# Editing an antibody Fv against Arcobacter dinitrogenase

The target was dinitrogenase from Arcobacter, possibly a single domain of it: MIAIPVKSEEENSNLLEEFGKAEYFALINNNKIEILKNEQKDTQEIANWLKDKNVNILISSALKENTFYTLKNNGIKVYCSQENKIKIDEILLKYADGELPILNKLSFLYQKV

The starting Fv, with heavy chain (HC) and light chain (LC) each numbered sequentially: VH: EVQLQQSGAELVKAGASVKLSCPASGLTSTLFVMHWVKQRPEQGLEWIGRILHSFGVKKFDPKFQGKATITADTSSNTAYLQLSSLTSEDTAVYYCARRQGETGEYWGQGTTLTVSS VL: DIQMTQSSSSFSVSLGDRVTITCKATEDVSYLLAWYQQKPGSAPRLLISGFLILQTGVPSRFSGSGSGKDYTLSITSLQTEDVATYYCQQLYTDSKTFGGGTKLEIK

Structure prediction before any mutation:
Amino acid sequence: MIAIPVKSEEENSNLLEEFGKAEYFALINNNKIEILKNEQKDTQEIANWLKDKNVNILISSALKENTFYTLKNNGIKVYCSQENKIKIDEILLKYADGELPILNKLSFLYQKV
Amino acid sequence: EVQLQQSGAELVKAGASVKLSCPASGLTSTLFVMHWVKQRPEQGLEWIGRILHSFGVKKFDPKFQGKATITADTSSNTAYLQLSSLTSEDTAVYYCARRQGETGEYWGQGTTLTVSS
Amino acid sequence: DIQMTQSSSSFSVSLGDRVTITCKATEDVSYLLAWYQQKPGSAPRLLISGFLILQTGVPSRFSGSGSGKDYTLSITSLQTEDVATYYCQQLYTDSKTFGGGTKLEIK
């Protein structure tokens, strides 16, 4: 299951949001999208909440290093968008086509735009 | 495991349309991107466009806007390339290629299209 | 739109040679570059993605390097099975432009 922090509760034309600002997450399972409200207090609670939803992939803008390791330690791989105002269907196209770098130690060099 | 078995060779008259198919098998996910690539001997490889299979989001090289239409049937995991108003310049081998994240890239065997006058 | 220029359309090479194929873009493609090998009668085979990531099953004698507009595919100790045409492709824009190809031929 894929999670994406999003700007609104709308299913269509929704946009990527910064992880720390996101009031909503889109959960993608096959060809279905479900928008859930984020009521968690901090990064660790978000990571646990996503793990409990069987999320193993997060598509996000750049993350702070400690946020990345919190997600990784909960079994969540992070793919990074270099664009911060991108539609969910377009970012899924880029993810599925291998155009989003996976976030790891080396990929921090490639996130700088 | 993943196999793309493209439709057979086509001989089609100029001015007509043709629809080429690329059924995919051996998939573990329906969230993948199908690409179409044209090859004429003298021009090498030309990227036509792509489609996100599950959601139908598509993008094209501007050169193929109006010439090419890409569609997908999610129930059969088949991608289609339709070419309209065929000319001799459309005579080529057409490849489909599937990407799914970092796990690799799989190519069909190609479909030879010959456009006759 | 972004054009991709490969330095030569063909090279004459000998077995065991170190071969370098270059690809130049008209604009910075930010490492979003792939290399393909194609033999006559066959579909292209992806060798390298992300300008340096070697694909599964590709021999370690292949490597990629570069930055910005300039990228290189290197083959050390050329083998007979490496005689093919090589294409670069930029993945930065929606035109996904291929280079014109570089054919390796045995002297």
């Amino acid at each position: 299951m894929i999670a994406i922090p999003v700007k609104s509760e709308e299913e269509n034309s929704n946009l990527l949001e910064e992880f720390g600002k996101a009031e909503y997450f889109a959960l993608i399972n096959n060809n279905k999208i479900e928008i859930l409200k984020n009521e968690q207090k901090d990064t660790q609670e978000i990571a646990n909440w996503l793990k409990d939803k069987n999320v193993n992939i997060l598509i996000s803008s750049a993350l702070k290093e400690n946020t990345f390791y919190t997600l990784k330690n909960n079994g969540i791989k992070v793919y990074c968008s270099q664009e911060n105002k991108i539609k969910i269907d377009e970012i899924l196209l880029k993810y599925a086509d291998g155009e989003l770098p996976i976030l790891n130690k080396l990929s921090f060099l490639y996130q700088k735009v | 495991e993943v196999q793309l078995q493209q439709s057979g060779a086509e001989l089609v008259k100029a001015g007509a349309s043709v629809k080429l198919s690329c059924p995919a098998s051996g998939l573990t996910s329906t969230l993948f991107v199908m690409h179409w690539v044209k090859q004429r001997p003298e021009q090498g490889l030309e990227w036509i466009g792509r489609i996100l299979h599950s959601f139908g989001v598509k993008k094209f090289d501007p050169k193929f806007q109006g010439k090419a239409t890409i569609t997908a049937d999610t129930s059969s995991n088949t991608a289609y390339l339709q070419l309209s108003s065929l000319t001799s310049e459309d005579t080529a081998v057409y490849y489909c290629a599937r990407r799914q994240g970092e796990t690799g890239e799989y190519w069909g065997q190609g479909t030879t299209l010959t456009v006759s006058s | 739109d972004i054009q991709m220029t490969q330095s030569s359309s063909s090279f004459s090479v000998s077995l065991g040679d170190r071969v370098t194929i270059t690809c130049k873009a008209t604009e910075d493609v930010s490492y979003l570059l792939a290399w393909y090998q194609q033999k006559p009668g066959s579909a292209p085979r992806l060798l390298i993605s992300g300008f340096l990531i070697l694909q599964t099953g590709v021999p370690s004698r292949f490597s990629g390097s570069g930055s910005g507009k300039d990228y290189t595919l290197s083959i050390t100790s050329l083998q007979t099975e490496d005689v093919a045409t090589y294409y670069c492709q930029q993945l930065y824009t929606d035109s996904k432009t291929f280079g014109g190809g570089t054919k390796l031929e045995i002297k």

All structures and changes in binding described here were predicted by computation, and none was measured in the lab.

1. HC S29D + LC K96R was predicted to be tolerated, ranking about level with the starting design. HC position 29, in CDR-H1, made no consistent target contact as either serine or aspartate. In CDR-L3, LC Arg96 kept the salt bridge that Lys96 had made with target Glu99, as might be expected when one long, positive side chain replaces another. With no advantage gained, the starting design remained the incumbent, the best design so far and the basis for the next variant.

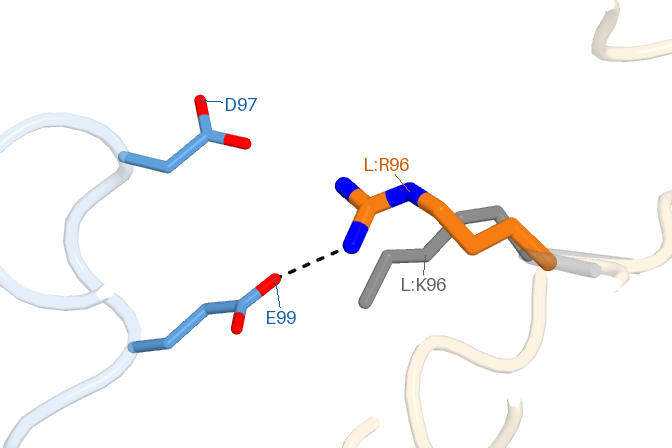
LC K96R beside target Asp97 and Glu99, with the old side chain in gray, the new one in orange and the target's residues in blue. These views use one predicted model apiece and draw its polar contacts as dashes; the text follows the consensus of the predictions, so the two can differ.

2. HC R50Y + HC F55N + LC L91S gave a large predicted loss and was dropped. In the incumbent's CDR-H2, HC Arg50 formed salt bridges with target Asp97 and Glu99 and lay against target Leu93, while HC Phe55 rested on target Asn31, Ile33 and Leu92. LC Leu91 only grazed target Glu99. The variant could not be placed reliably on the target, so its contacts are unknown. Removing both a positive charge and a hydrophobic ring plausibly cost two anchors at once.

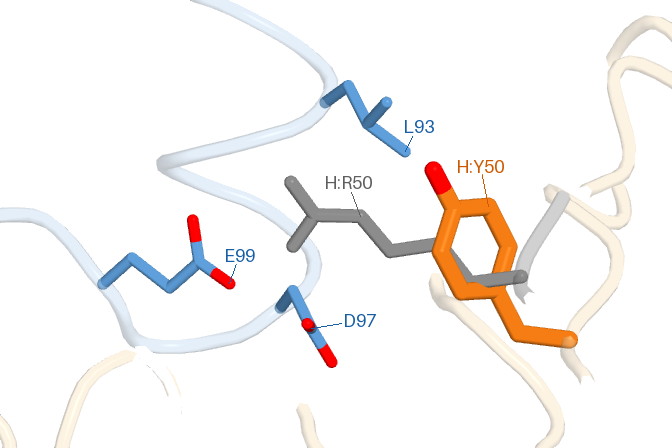
HC R50Y with target Leu93, Asp97 and Glu99.

3. With HC T30N + HC V33H + HC E102M, predicted affinity decreased, and the incumbent stayed. HC Val33 in CDR-H1 had fitted against target Leu93, Ala96 and Asp97, but the larger, more polar histidine kept only Ala96. The binder shifted, with HC Asn30 making a backbone hydrogen bond to target Asn31 and HC Met102 in CDR-H3 lying along target Glu99, Leu100 and Pro101. Meanwhile, HC His35 lost its hydrogen bond to target Asp97, HC Arg50 its salt bridge to target Glu99, and HC Phe55 its packing on target Asn31. The new contacts apparently did not repay the old ones.

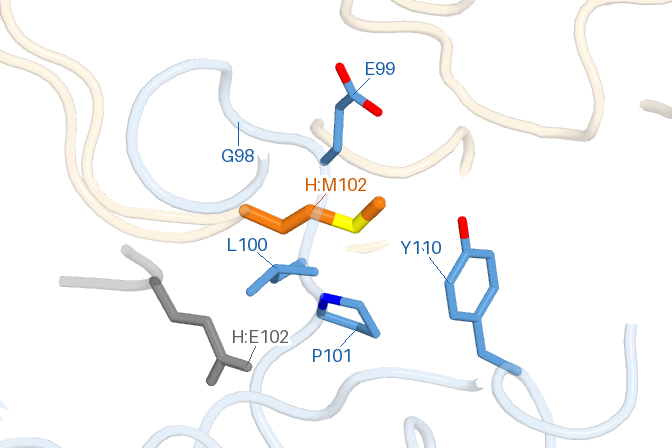
HC E102M with target Gly98, Glu99, Leu100, Pro101 and Tyr110, the old binder laid onto the new pose.

4. HC F55G + HC G101A + LC L91D was predicted to weaken binding and was not kept. Glycine has no side chain to replace the ring of HC Phe55, and that position's contacts with target Asn31, Ile33 and Leu92 disappeared. HC Ala101 preserved the backbone hydrogen bond from CDR-H3 to target Ala96 and added packing on target Tyr95, while LC position 91 remained marginal. The missing ring seems the likeliest cost, despite a new salt bridge between HC Glu102 and target Lys77.

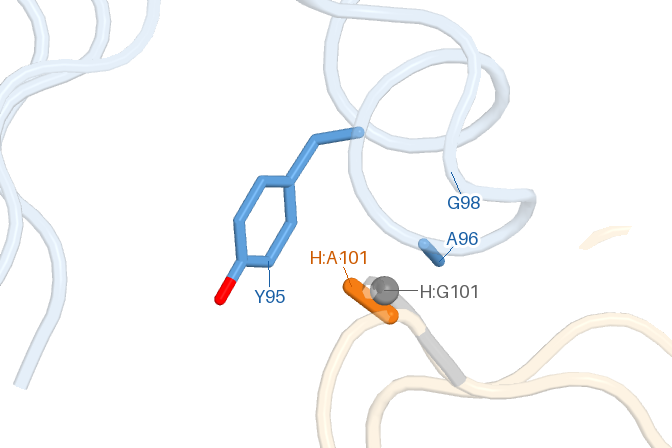
HC G101A with target Tyr95, Ala96 and Gly98.

5. HC L52F + HC K59H + LC K96Y was predicted to be severely damaging and was discarded. HC Phe52 in CDR-H2 still met target Leu92 and Leu93, as the leucine had, and HC position 59 stayed at the fringe. LC Tyr96 traded the salt bridge with target Glu99 for hydrogen bonds to that residue and Asp97. Elsewhere, HC Val33 and Gly101 lost hold of target Ala96, and HC Phe55 left target Asn31. The bulkier residue at HC 52 may have displaced its neighbours, although the lost LC charge could also have mattered.

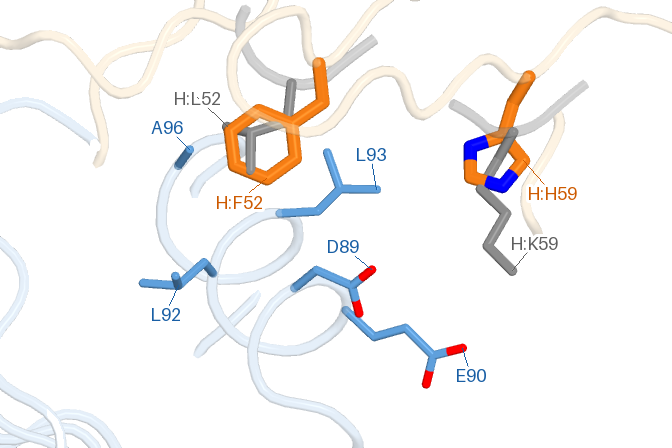
HC L52F + HC K59H with target Asp89, Glu90, Leu92, Leu93 and Ala96.

6. Predicted affinity decreased sharply for HC R50H + HC V57N + HC K59Y, which was set aside. No dependable model of the complex emerged. In the incumbent, HC Val57 in CDR-H2 lay against target Asp89, and HC Lys59 brushed target Glu90 and Leu93. Histidine is shorter than arginine and mostly neutral, so it would be a poor substitute in the salt bridges from HC Arg50 to target Asp97 and Glu99. Two positive charges facing an acidic surface were removed together, a plausible reason for the loss.

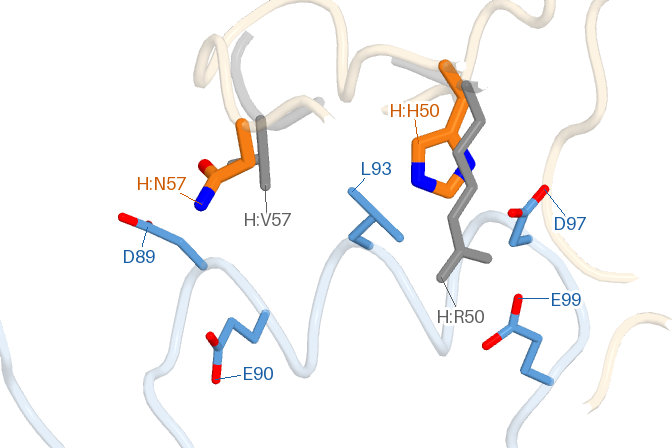
HC R50H + HC V57N with target Asp89, Glu90, Leu93, Asp97 and Glu99.

7. LC L91M + LC K96R left predicted affinity essentially unchanged, so the incumbent stood. Methionine gave up the faint contact between LC Leu91 and target Glu99. LC Arg96 this time bridged to both target Asp97 and Glu99, and HC Lys59 settled against target Leu93, without any net benefit. Together with variant 1, this suggested that either lysine or arginine could supply the charge at LC 96.

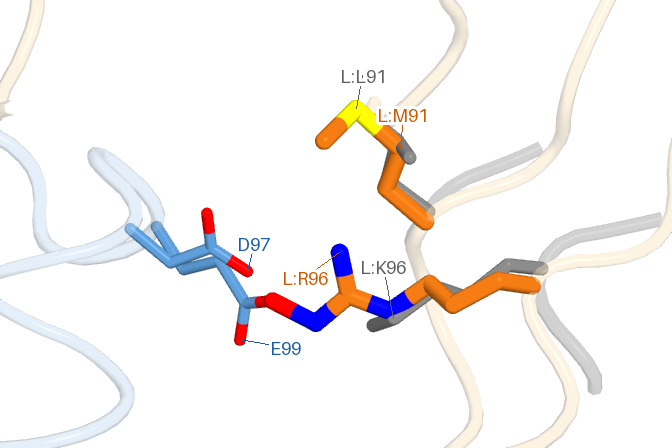
LC K96R + LC L91M with target Asp97 and Glu99.

8. HC V33H + HC L52M + HC F55Y produced a steep predicted loss and went no further. The variant had no trustworthy placement on the target. All three original side chains were nonpolar, and between them they covered target Ile33, Leu92, Leu93 and Ala96. Adding polar groups and changing their shapes together may have spoiled that fit. HC V33H had also been part of the loss in variant 3, but neither variant tested it alone.

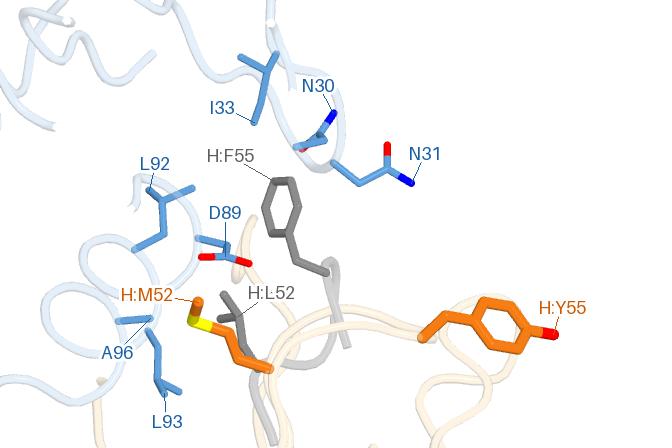
HC F55Y + HC L52M with target Asn30, Asn31, Ile33, Asp89, Leu92, Leu93 and Ala96, the variant laid onto the earlier design's pose.

9. HC L52N + HC Q100R + HC E102L was predicted to weaken binding greatly and was rejected. The complex was too uncertain to yield contacts. In the incumbent's CDR-H3, HC Gln100 only skimmed target Ala96, and HC Glu102 skimmed target Tyr79 and Ile102. HC Leu52, by contrast, sat against target Leu92 and Leu93. A polar amide is a poor partner for two leucines, making HC L52N the natural suspect, though the CDR-H3 edits could have contributed.

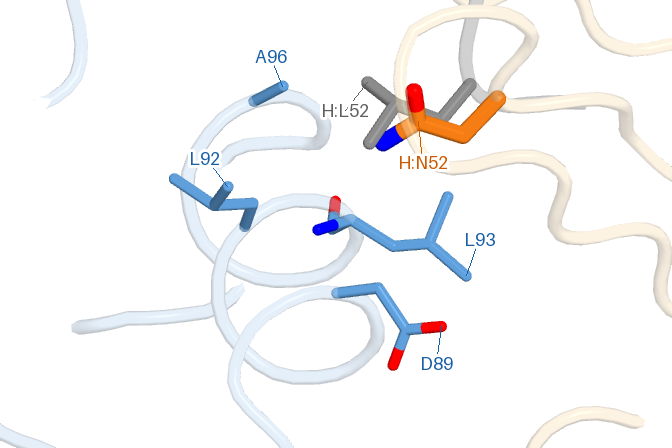
HC L52N with target Asp89, Leu92, Leu93 and Ala96, the variant laid onto the earlier design's pose.

10. For HC R50H + HC R99T + LC L91D, the result was a large predicted loss, and the incumbent was retained. HC Arg50 and HC Arg99, the latter in CDR-H3, had both formed salt bridges with target Asp97. His50 and Thr99 offered it hydrogen bonds instead, and the bridge from HC 50 to target Glu99 vanished. LC Asp91 also brought a negative charge close to both target acids. Although LC Lys96 picked up a salt bridge to target Asp97, the pattern suggested that this site needed several positive partners.

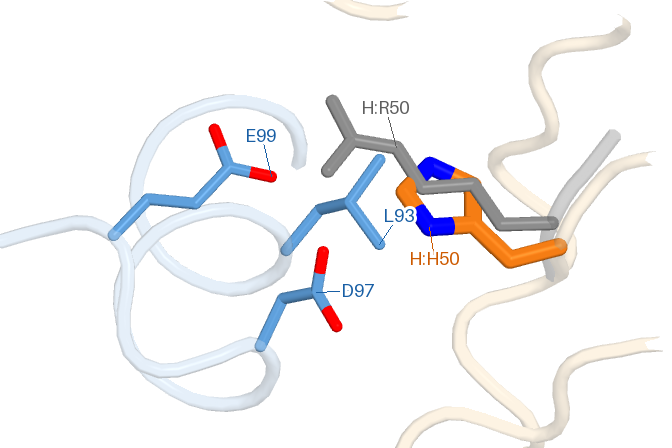
HC R50H with target Leu93, Asp97 and Glu99.

11. HC Q100Y + LC F51M was predicted to be tolerated but offered no gain, and was not adopted. HC Tyr100 packed against target Ala96, which the glutamine had only skimmed, and HC Ser29 gained a hydrogen bond to target Asn30. In CDR-L2, methionine lost the slight contact between LC Phe51 and target Tyr110. These peripheral changes either mattered little or cancelled out.

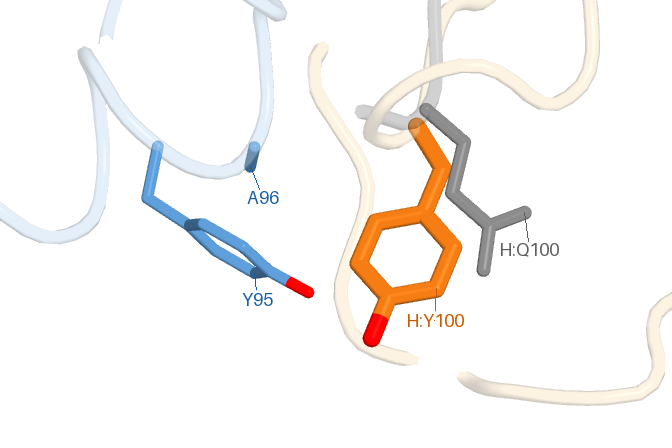
HC Q100Y with target Tyr95 and Ala96.

12. HC F55W + LC Y31F made no appreciable difference to predicted affinity, leaving the incumbent in place. HC Trp55 kept the phenylalanine's contacts with target Asn31, Ile33 and Leu92, reached target Ile28 and Asp89, and hydrogen-bonded to the backbone of target Asn30. LC Phe31 in CDR-L1 lost the tyrosine's glancing contact with target Tyr110. There seemed to be room for a larger ring at HC 55, but more contacts did not bring a better prediction.

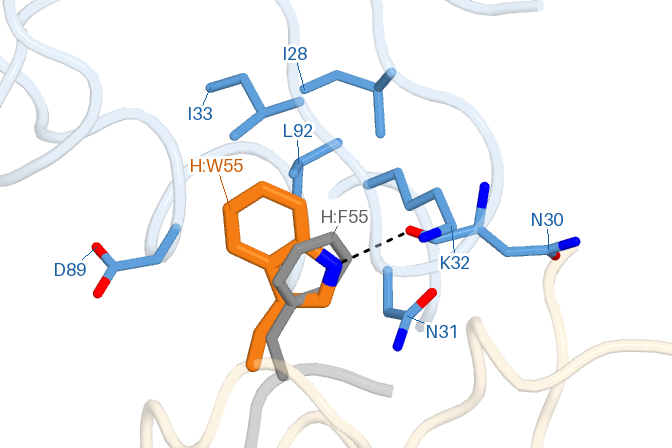
HC F55W with target Ile28, Asn30, Asn31, Lys32, Ile33, Asp89 and Leu92.

13. HC V33I + HC H35S + LC Y31F was predicted to be highly damaging and was abandoned. No reliable binding arrangement was found. HC His35 in CDR-H1 had both packed against and hydrogen-bonded to target Asp97, which serine may be too short to reach. Isoleucine may also have crowded the space that HC Val33 filled beside target Leu93 and Ala96. Since LC Y31F had been tolerated in variant 12, suspicion fell on the HC edits, without distinguishing between them.

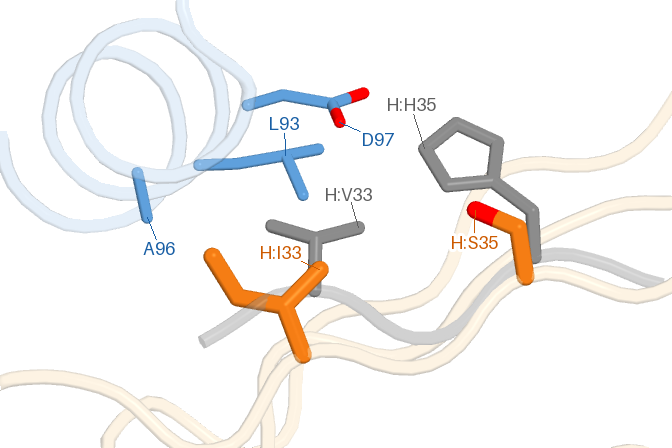
HC V33I + HC H35S with target Leu93, Ala96 and Asp97, the variant laid onto the earlier design's pose.

14. HC T30S + HC L52F decreased predicted affinity substantially and was not carried forward. HC Thr30 had only brushed target Asn30, whereas the serine packed on target Asn31 and hydrogen-bonded to its backbone. HC Phe52 retained the leucine's partners, target Leu92 and Leu93. The contacts did not explain the loss. HC L52F was shared with variant 5, however, hinting that a rigid ring fitted this spot less well than leucine.

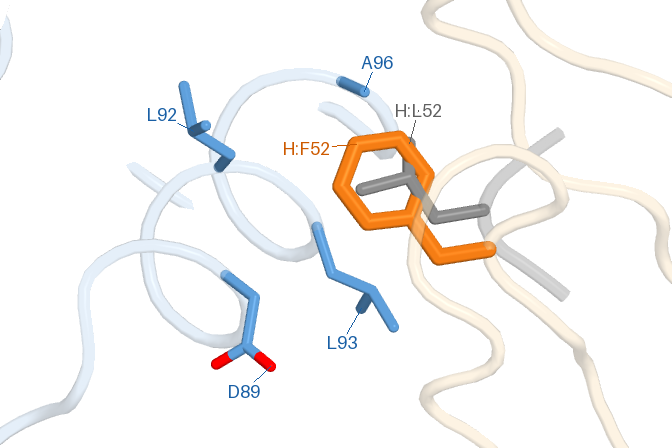
HC L52F with target Asp89, Leu92, Leu93 and Ala96.

15. HC S54Q + HC Q100D + HC E102H gave a predicted gain and became the incumbent. HC Gln54 in CDR-H2 lay against target Asn31, as the serine had, and neighbouring HC Phe55 added contact with target Lys32. HC Asp100 still only skimmed target Ala96, and HC His102 had no consistent partner. These small changes did not clearly account for the gain, and no single edit could be credited. All three involved lightly engaged positions and spared the central contacts.

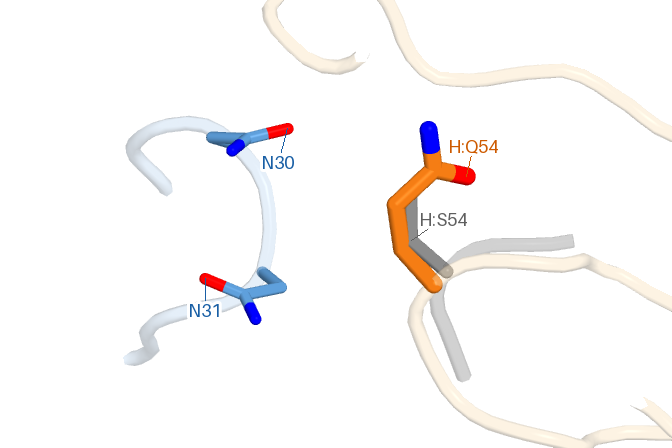
HC S54Q with target Asn30 and Asn31.

16. HC K59R + LC S95P, added to the new incumbent, was predicted to strengthen binding and was kept. By this stage HC Lys59 packed on target Glu90 and formed a salt bridge with it. Arginine preserved the bridge and packed on target Leu93 instead, so its long side chain served both an acidic and a hydrophobic neighbour. LC position 95 had no consistent target contact before or after, though proline may have stiffened CDR-L3 next to LC Lys96. Either edit, or both, could have been responsible.

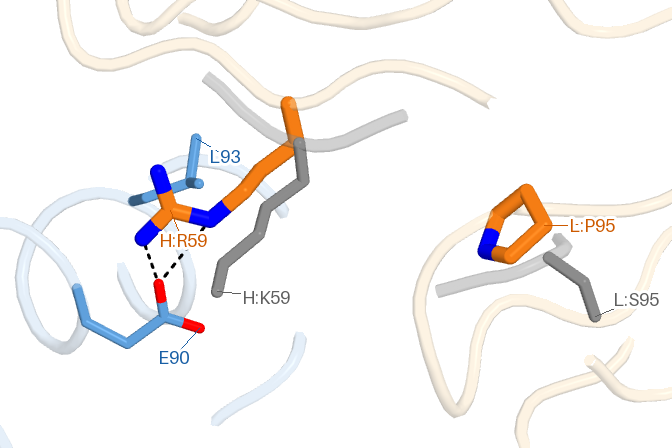
HC K59R + LC S95P with target Glu90 and Leu93.

Variant 16 was the best design overall, carrying HC S54Q + HC K59R + HC Q100D + HC E102H + LC S95P. It ranked above the start in predicted binding, and its interface was modelled with confidence. In that model, HC His102 also packed against and hydrogen-bonded to target Tyr79.

The final sequence: VH: EVQLQQSGAELVKAGASVKLSCPASGLTSTLFVMHWVKQRPEQGLEWIGRILHQFGVKRFDPKFQGKATITADTSSNTAYLQLSSLTSEDTAVYYCARRDGHTGEYWGQGTTLTVSS VL: DIQMTQSSSSFSVSLGDRVTITCKATEDVSYLLAWYQQKPGSAPRLLISGFLILQTGVPSRFSGSGSGKDYTLSITSLQTEDVATYYCQQLYTDPKTFGGGTKLEIK

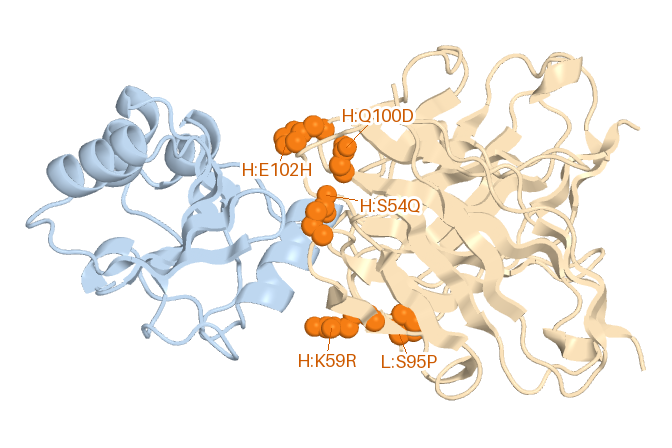
The whole final complex, with the target in pale blue, the binder in pale orange and the side chains that differ from the start as orange spheres.

The predictions favor a binder that surrounds target Asp97 and Glu99 with positive charge. That means arginine at HC 50 and 99 and lysine or arginine at LC 96, supported by a hydrogen bond from HC His35. Arginine at HC 59 suits target Glu90 and Leu93. Neutral replacements at these charged positions, and aspartate at LC 91, appeared only in predicted losses.

Beside the acids, the predictions favor closely fitted nonpolar side chains: valine at HC 33 and leucine at HC 52 over target Leu92, Leu93 and Ala96, and phenylalanine or tryptophan at HC 55 over target Ile33 and Leu92. The backbone at HC 101 should keep its hydrogen bond to target Ala96. The changes to avoid are bulkier or more polar residues at HC 33 and 52 and removal of the ring at HC 55, bearing in mind that every edit was tested alongside others. The predicted gains came from leaving this core intact and editing its margins.